The binder covered a patch of an SH3b domain-containing protein from Streptomycetaceae, a surface made of short strands and the loops beside them. One side offered polar and positively charged groups, and the other offered valines, threonines and exposed backbone. The binder was a helical miniprotein of 80 residues.

Target sequence: MTDSITTRDTRDDGTQDTTATEAAVLALAAVSYPVVAQVNVRSGPGTSYAKVGTLAAGSMVTIGCQTPGQTVVGPLGTSNVWDRIGSGRYVSDTYVRTGSDGYVAPRC

Starting binder sequence: QSFYEKLMERYRRLGKDAEKVAAQAVEEIKKDPEDFDDFREGLKKHPEKSRGFARALLRRMTNRRQRRELRKLMRRVLGQ

Backbone model:
């Protein structure tokens, strides 16, 4: 029985915990990336799929998986990679600053 | 209706005035750059419908990356 999972009292543990502990917690969270210009959110990996939303420049997205789709000529280059950022929500990778031209998440 | 389809319908309705329609298309693409990608898909599917218009669009576009990609596509599908 392990009720006492440990009662660690971080609110008081005080110290620079926020910096180090928050970094560790953030490292366990999904990585997010900024969108560099306004971009349409599509229901699939191409501009022929229904537009289901729009993201402003600076929006942060989490990429669940990536898949090849329609080639887009965007602000960060030309690529056929699309980022799935939610159920039925895709954006062209050419708008998402991942720091890499390759895949940074699993293939869909 | 795709951007390409609406644009070609406008092109036909205006008597195939490529320069007038290209000027309008450039402004629409500036507002929504993915319209350029939709146009490219249509050009791949129906190259002969777009030949004169694509040239007019290329002359008016100012986005260097889009111009380069359009020129490449025109060379591949129109022999330009």
């Amino acid at each position: 029985m392990t009720d006492s999972i440990t009662t660690r009292d971080t609110r008081d543990d005080g110290t620079q915990d926020t910096t180090a502990t928050e970094a560790a917690v953030l490292a366990l969270a999904a990585v997010s990336y900024p969108v560099v210009a306004q971009v349409n959110v599509r229901s699939g990996p191409g501009t022929s799929y229904a537009k289901v939303g729009t993201l402003a420049a600076g929006s942060m997205v989490t990429i669940g998986c990536q898949t090849p789709g329609q080639t887009v000529v965007g602000p960060l280059g030309t690529s056929n990679v699309w980022d799935r950022i939610g159920s039925g929500r895709y954006v062209s990778d050419t708008y998402v600053r991942t720091g890499s031209d390759g895949y940074v998440a699993p293939r869909c | 209706q795709s951007f390409y389809e609406k644009l070609m319908e406008r092109y036909r309705r205006l008597g195939k005035d490529a320069e007038k329609v290209a000027a309008q298309a450039v402004e629409e693409i500036k507002k929504d750059p993915e319209d350029f990608d939709d146009f490219r898909e249509g050009l791949k599917k129906h190259p002969e419908k777009s030949r004169g218009f694509a040239r007019a669009l290329l002359r008016r576009m100012t986005n260097r990356r889009q111009r380069r990609e359009l020129r490449k596509l025109m060379r591949r599908v129109l022999g330009q």

All structures here were computed, and each change in binding reflects how a model that predicts structures rated the variant's interface, with nothing measured.

In the starting model, the binder's D32 and E34 faced the polar side, around target N40, R42 and T47. Binder F36, D37 and R40 in helix 3, together with R65 and E69 in helix 5, met the target stretch from Q70 to T78. Each trial was compared with the baseline, meaning the best design up to that point.

## Trial 1: D32S

Binder D32, in the loop before helix 3, formed a hydrogen bond with target N40. Replacing it with serine was predicted to weaken binding greatly, and the variant could not be placed on the target with confidence. Serine can form hydrogen bonds, but it is shorter and uncharged, so it probably could not stand in for the carboxylate.

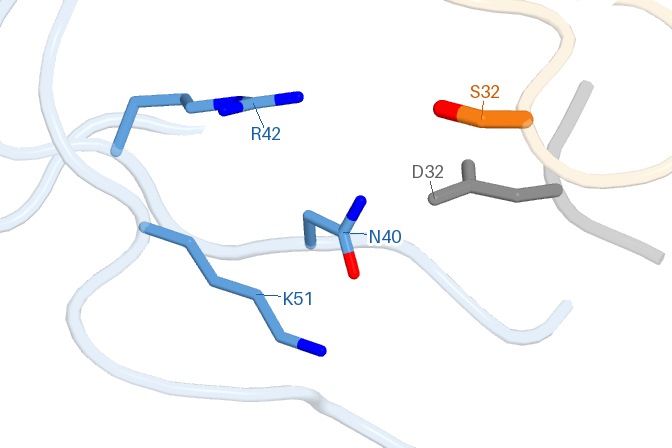
Binder D32S near target N40, R42 and K51, with the old side chain in gray, the new one in orange and target residues in blue. Dashes in these pictures mark polar contacts in a single prediction; the description keeps to bonds found in a majority of the models.

## Trial 2: E34R

Binder E34, in helix 3, formed a salt bridge with target R42, hydrogen-bonded to N40, and lay against N40 and T47. Arginine here brought a large predicted loss, with no reliable model of the complex. Reversing the charge would set one arginine against another, likely turning attraction into repulsion.

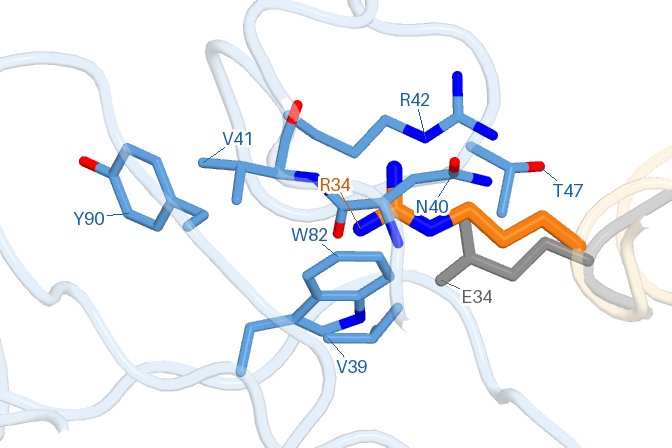
Binder E34R, laid onto the baseline pose, near target N40, R42, T47 and their neighbours.

## Trial 3: G52D

Binder G52 sat in helix 4 and had no lasting contact with the target. Aspartate was predicted to strengthen binding, and G52D entered the baseline. The new side chain did not engage the target either, so contacts do not explain the gain. Glycine leaves a backbone unusually flexible, and replacing it may have steadied the helix.

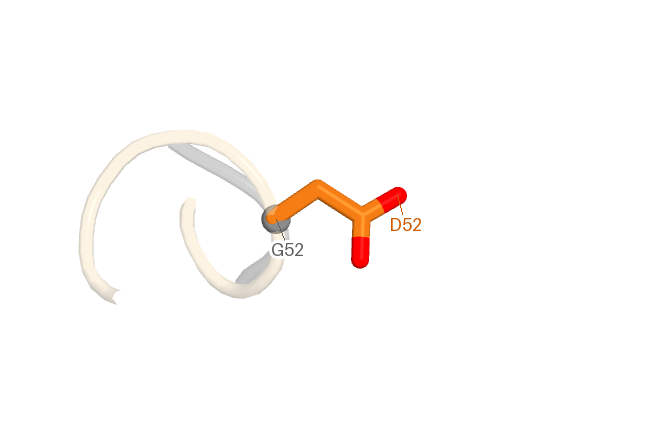
Binder G52D, with no target residue close enough to be drawn.

## Trial 4: D32E/M61I

This pair lengthened binder D32, the partner of target N40, and changed M61, a binder loop residue with no regular target contact. Predicted binding fell sharply. E32 still hydrogen-bonded to N40 and I61 stayed clear of the target, but a contact that the baseline made between binder E41 and target Q70 disappeared. The longer acid may have shifted the binder, or the branched isoleucine may have disturbed its loop; the trial could not separate the two.

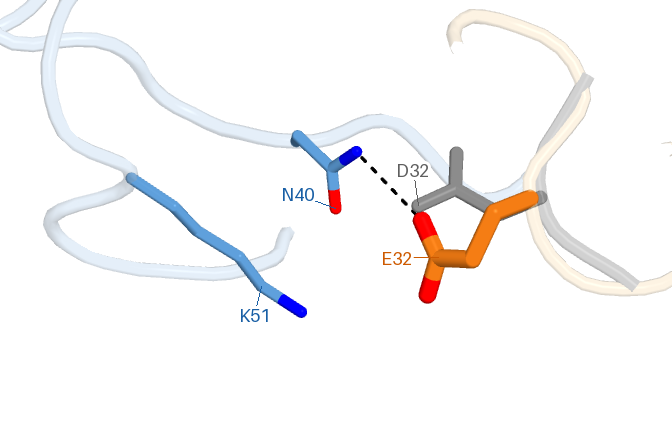
Binder D32E, one of the two substitutions, near target N40 and K51.

## Trial 5: E69L

Binder E69, in helix 5, rested against target V73. With leucine, the predicted loss was large and the binder's position became uncertain. A hydrophobic residue might seem a natural partner for valine, but this site probably depended on glutamate's polar end as well as its carbon chain.

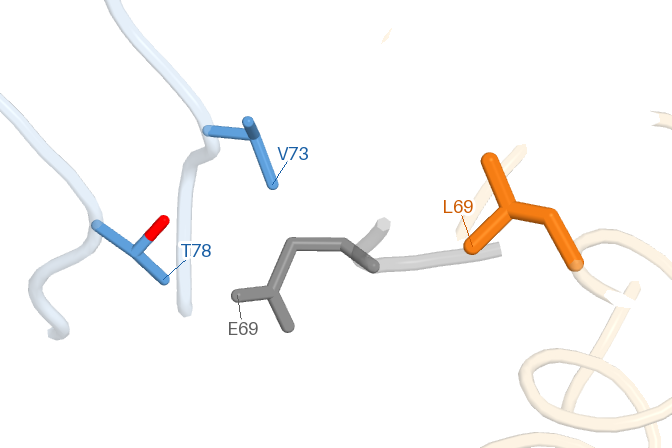
Binder E69L, laid onto the baseline pose, near target V73 and T78.

## Trial 6: F53L

Binder F53, in helix 4, made no persistent contact with the target. Leucine gave a predicted gain, so the baseline now carried G52D/F53L. L53 also stayed out of the interface, leaving the cause unclear. Leucine favors helices and is smaller than phenylalanine, and it may have fitted the binder's own fold better.

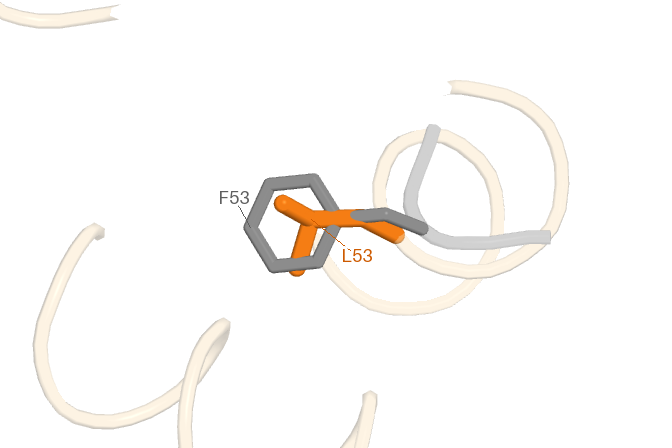
Binder F53L, with no target residue near enough to appear.

## Trial 7: R40V/R65E

Both binder arginines leaned on target V73, and R65 also touched G77 and hydrogen-bonded to the backbone of G74. Changing them together was predicted to weaken binding. V40 no longer held a contact with the target, and E65 only grazed V73. Valine lacks arginine's reach, and glutamate cannot donate a hydrogen bond to a backbone carbonyl. Either substitution, or both, could have been responsible.

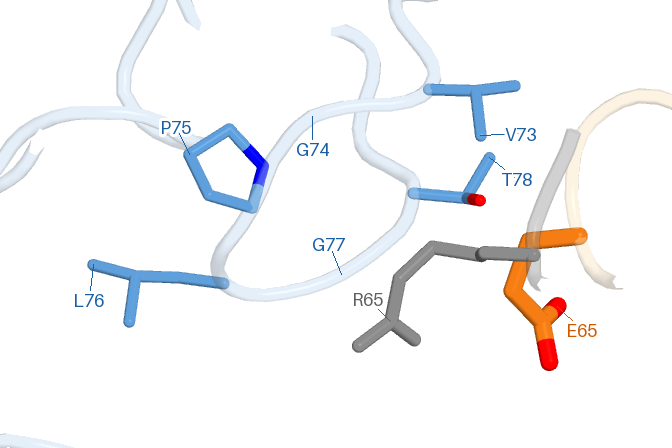
Binder R65E, one of the two substitutions, beside the target stretch from V73 to T78.

## Trial 8: R40N/E69D

Binder R40 lay against target V73, and binder E69 against V73 and T78. Shortening both led to a large predicted loss and no trustworthy placement of the binder. Aspartate kept the charge at position 69, so charge alone did not preserve the interface in this pair. Reach may have mattered at either position.

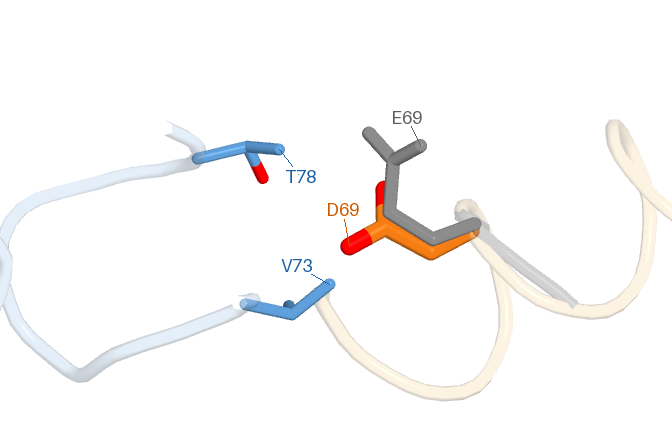
Binder E69D, from the R40N/E69D variant laid onto the baseline pose, near target V73 and T78.

## Trial 9: E41V/R65Q

Binder E41, in helix 3, touched target Q70, while binder R65 spanned V73 and G77 and bonded to the G74 backbone. The pair was predicted to weaken binding substantially. V41 just brushed Q70, and Q65 kept the V73 contact without the backbone bond. Valine removed a negative charge and is also a poor helix former, either of which could have contributed, but its effect was not isolated from that of R65Q.

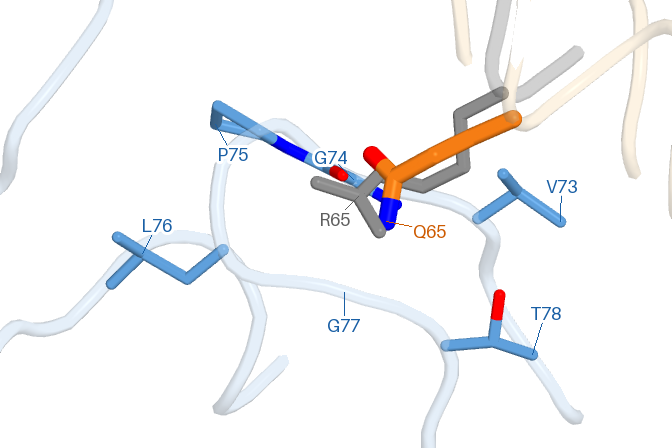
Binder R65Q, one of the two substitutions, beside target V73 through T78.

## Trial 10: Q66M

Binder Q66, in helix 5, made only glancing contact with target V73. Methionine left predicted binding about the same, and the substitution was not kept. Its contact with V73 was just as slight, suggesting that this position lay too far toward the rim for a more hydrophobic side chain to help.

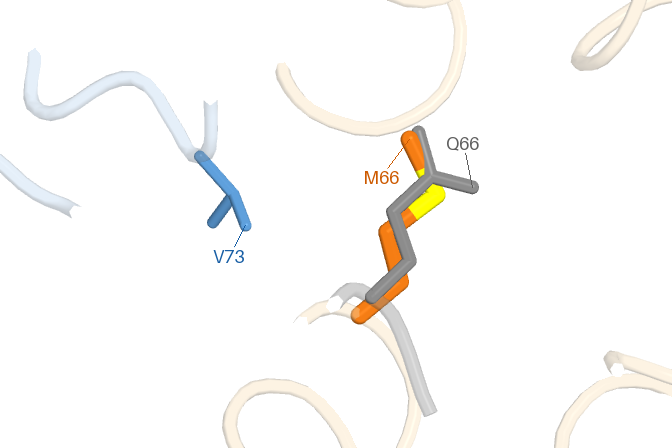
Binder Q66M near target V73.

## Trial 11: D32I

In the baseline as it now stood, binder D32 had a salt bridge to target K51 as well as its hydrogen bond to N40. Isoleucine produced a large predicted loss, and no dependable complex emerged. A hydrocarbon side chain can make neither interaction, which probably left both polar target groups without their partner.

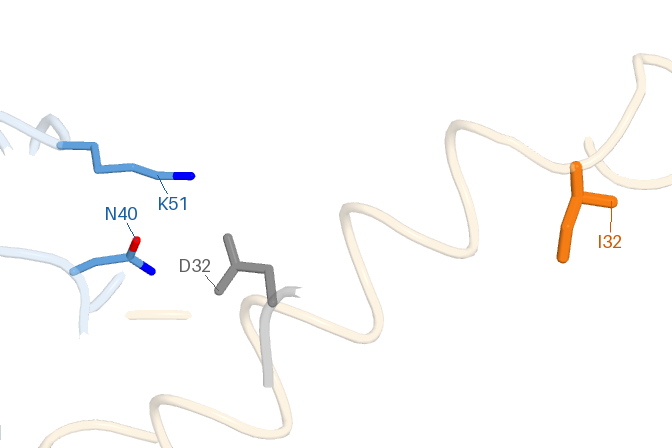
Binder D32I, laid onto the baseline pose, near target N40 and K51.

## Trial 12: D32V

Valine, a smaller branched residue, replaced the same binder aspartate between target N40 and K51. It was predicted to weaken binding severely, again leaving the pose in doubt. Less bulk did not help, which pointed to the missing carboxylate as the likelier problem.

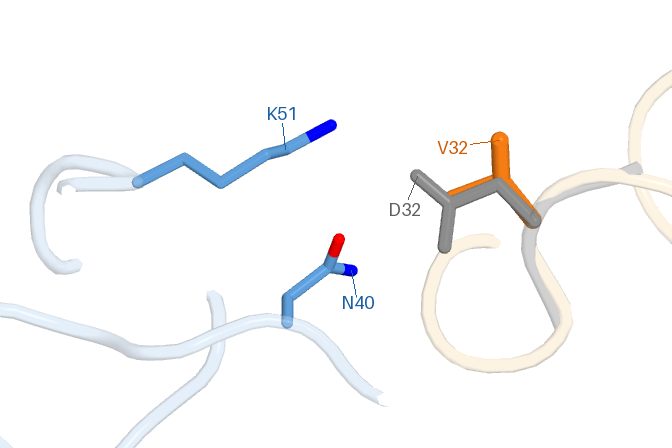
Binder D32V, laid onto the baseline pose, near target N40 and K51.

## Trial 13: E41Q

Binder E41, which lay against target Q70, was changed to its neutral amide counterpart. The result was a large predicted loss. Q41 actually formed a hydrogen bond with Q70, so the contacts do not account for this. Both E41Q and the earlier E41V removed the negative charge, which may have mattered at longer range or within the binder. An added hydrogen bond did not guarantee a better prediction.

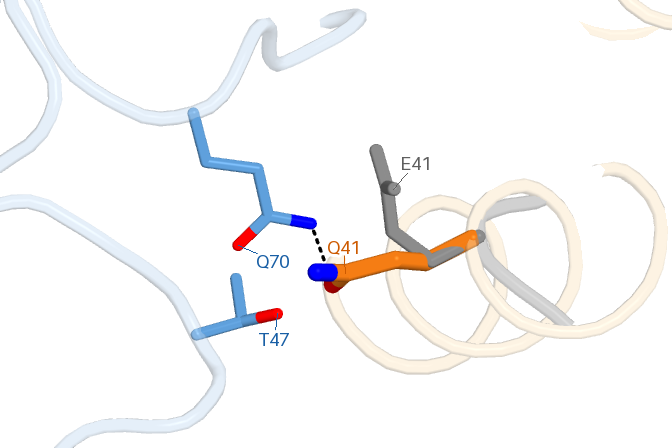
Binder E41Q near target T47 and Q70.

## Trial 14: R65N

Binder R65 reached across target V73 and G77 and hydrogen-bonded to the G74 backbone. With asparagine, predicted binding was essentially unchanged, and the baseline kept arginine. N65 only skimmed V73, G74 and P75, while binder E69 gained a hydrogen bond to target T78 that may have compensated. Arginine therefore seemed dispensable here. That raised suspicion of R40V and E41V in the earlier pairs, although glutamate or glutamine at position 65 need not behave like asparagine.

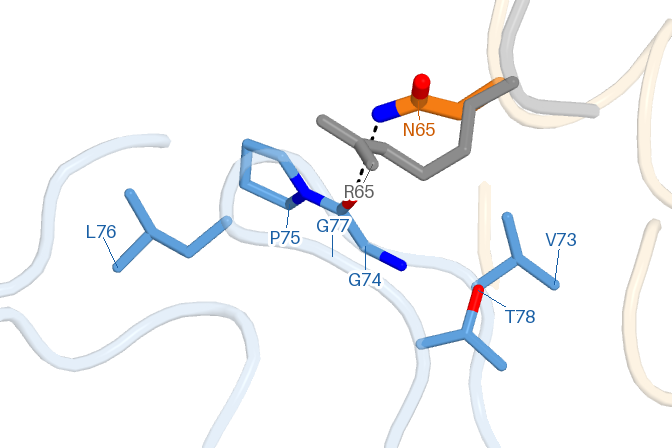
Binder R65N beside the target stretch from V73 to T78.

## Trial 15: E69M

Binder E69 contacted target V73 and T78. Predicted binding dropped steeply with methionine, and the model could not settle on a placement. Methionine is long and flexible, so reach alone was evidently insufficient. Taken with E69L, this suggested a need for the carboxylate, perhaps because it suits the hydroxyl of T78.

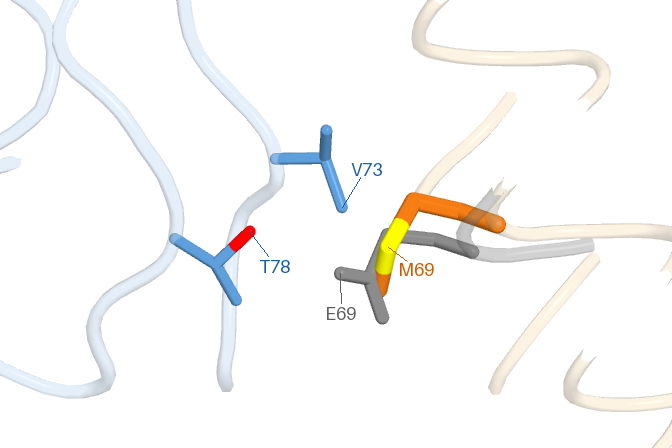
Binder E69M near target V73 and T78.

## Trial 16: D32N

Asparagine kept nearly the shape of binder D32, which bonded to target N40 and paired with K51, while removing its charge. A large predicted loss followed, with no convincing pose. Since asparagine can still form hydrogen bonds, this was the clearest sign that the negative charge itself mattered.

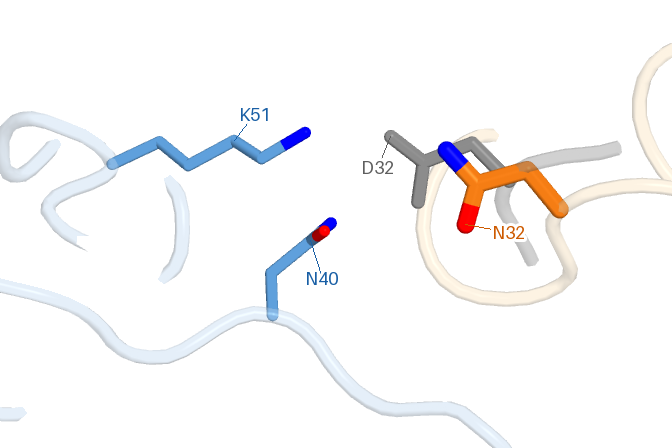
Binder D32N near target N40 and K51.

## Trial 17: R12E/R64S

Binder R12 in helix 1 and R64 in helix 5 both lacked sustained contact with the target. Together, the substitutions were predicted to strengthen binding, and both entered the baseline. Neither new residue engaged the target, so contacts offer no explanation, and neither can take the credit alone. The pair lowered the binder's positive charge, which may have eased repulsion among its many basic residues.

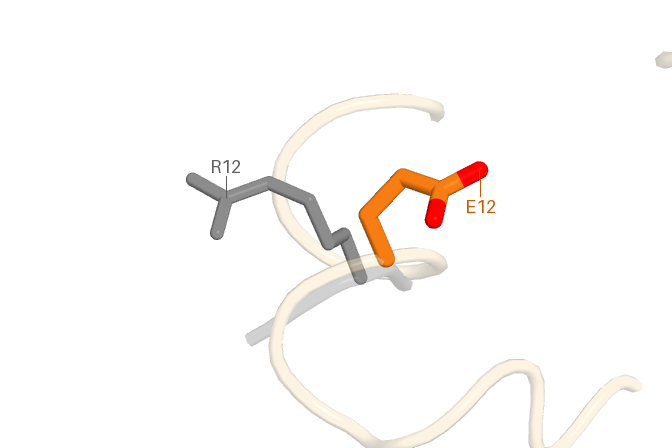
Binder R12E, one of the two substitutions, with no target residue within drawing range.

## The resulting design

The best design carried R12E/G52D/F53L/R64S. It showed a large predicted gain over the start and a confidently modelled interface. All the original contact residues were retained, and the model also showed binder D32 paired with target K51 and binder E41 against target Q70.

Final binder sequence: QSFYEKLMERYERLGKDAEKVAAQAVEEIKKDPEDFDDFREGLKKHPEKSRDLARALLRRMTNSRQRRELRKLMRRVLGQ

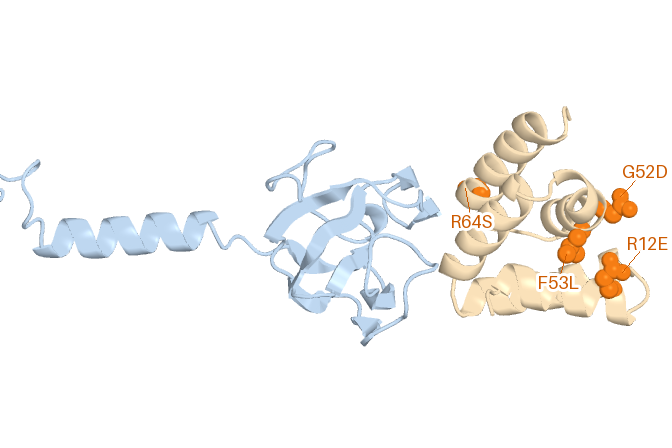
The whole final complex, with the target in pale blue, the binder in pale orange and the side chains that differ from the start as orange spheres.

## What this target wants from a binder

The predictions favor acidic residues facing the target's polar side: aspartate at binder position 32 for target N40 and K51, and glutamate at 34 for target N40, R42 and T47. They also favor glutamate at binder position 41 beside target Q70, and at 69 beside target V73 and T78. Neutral residues at 32, 41 or 69 and charge reversal at 34 all brought large predicted losses. Other acids at 32 and 69 also fared poorly, though only in pairs.

Target V73 was the centre of the remaining contacts. Binder F36 covered it and D37 bonded to its backbone, but neither was varied. Binder R40 seems worth keeping long, although it was never changed alone. Binder position 65 tolerated asparagine and 66 tolerated methionine, with no predicted benefit.

Every predicted gain came from positions without steady target contact. The predictions therefore favor preserving the acidic contacts, avoiding hydrophobic replacements for them, and seeking improvement in the binder's supporting helices.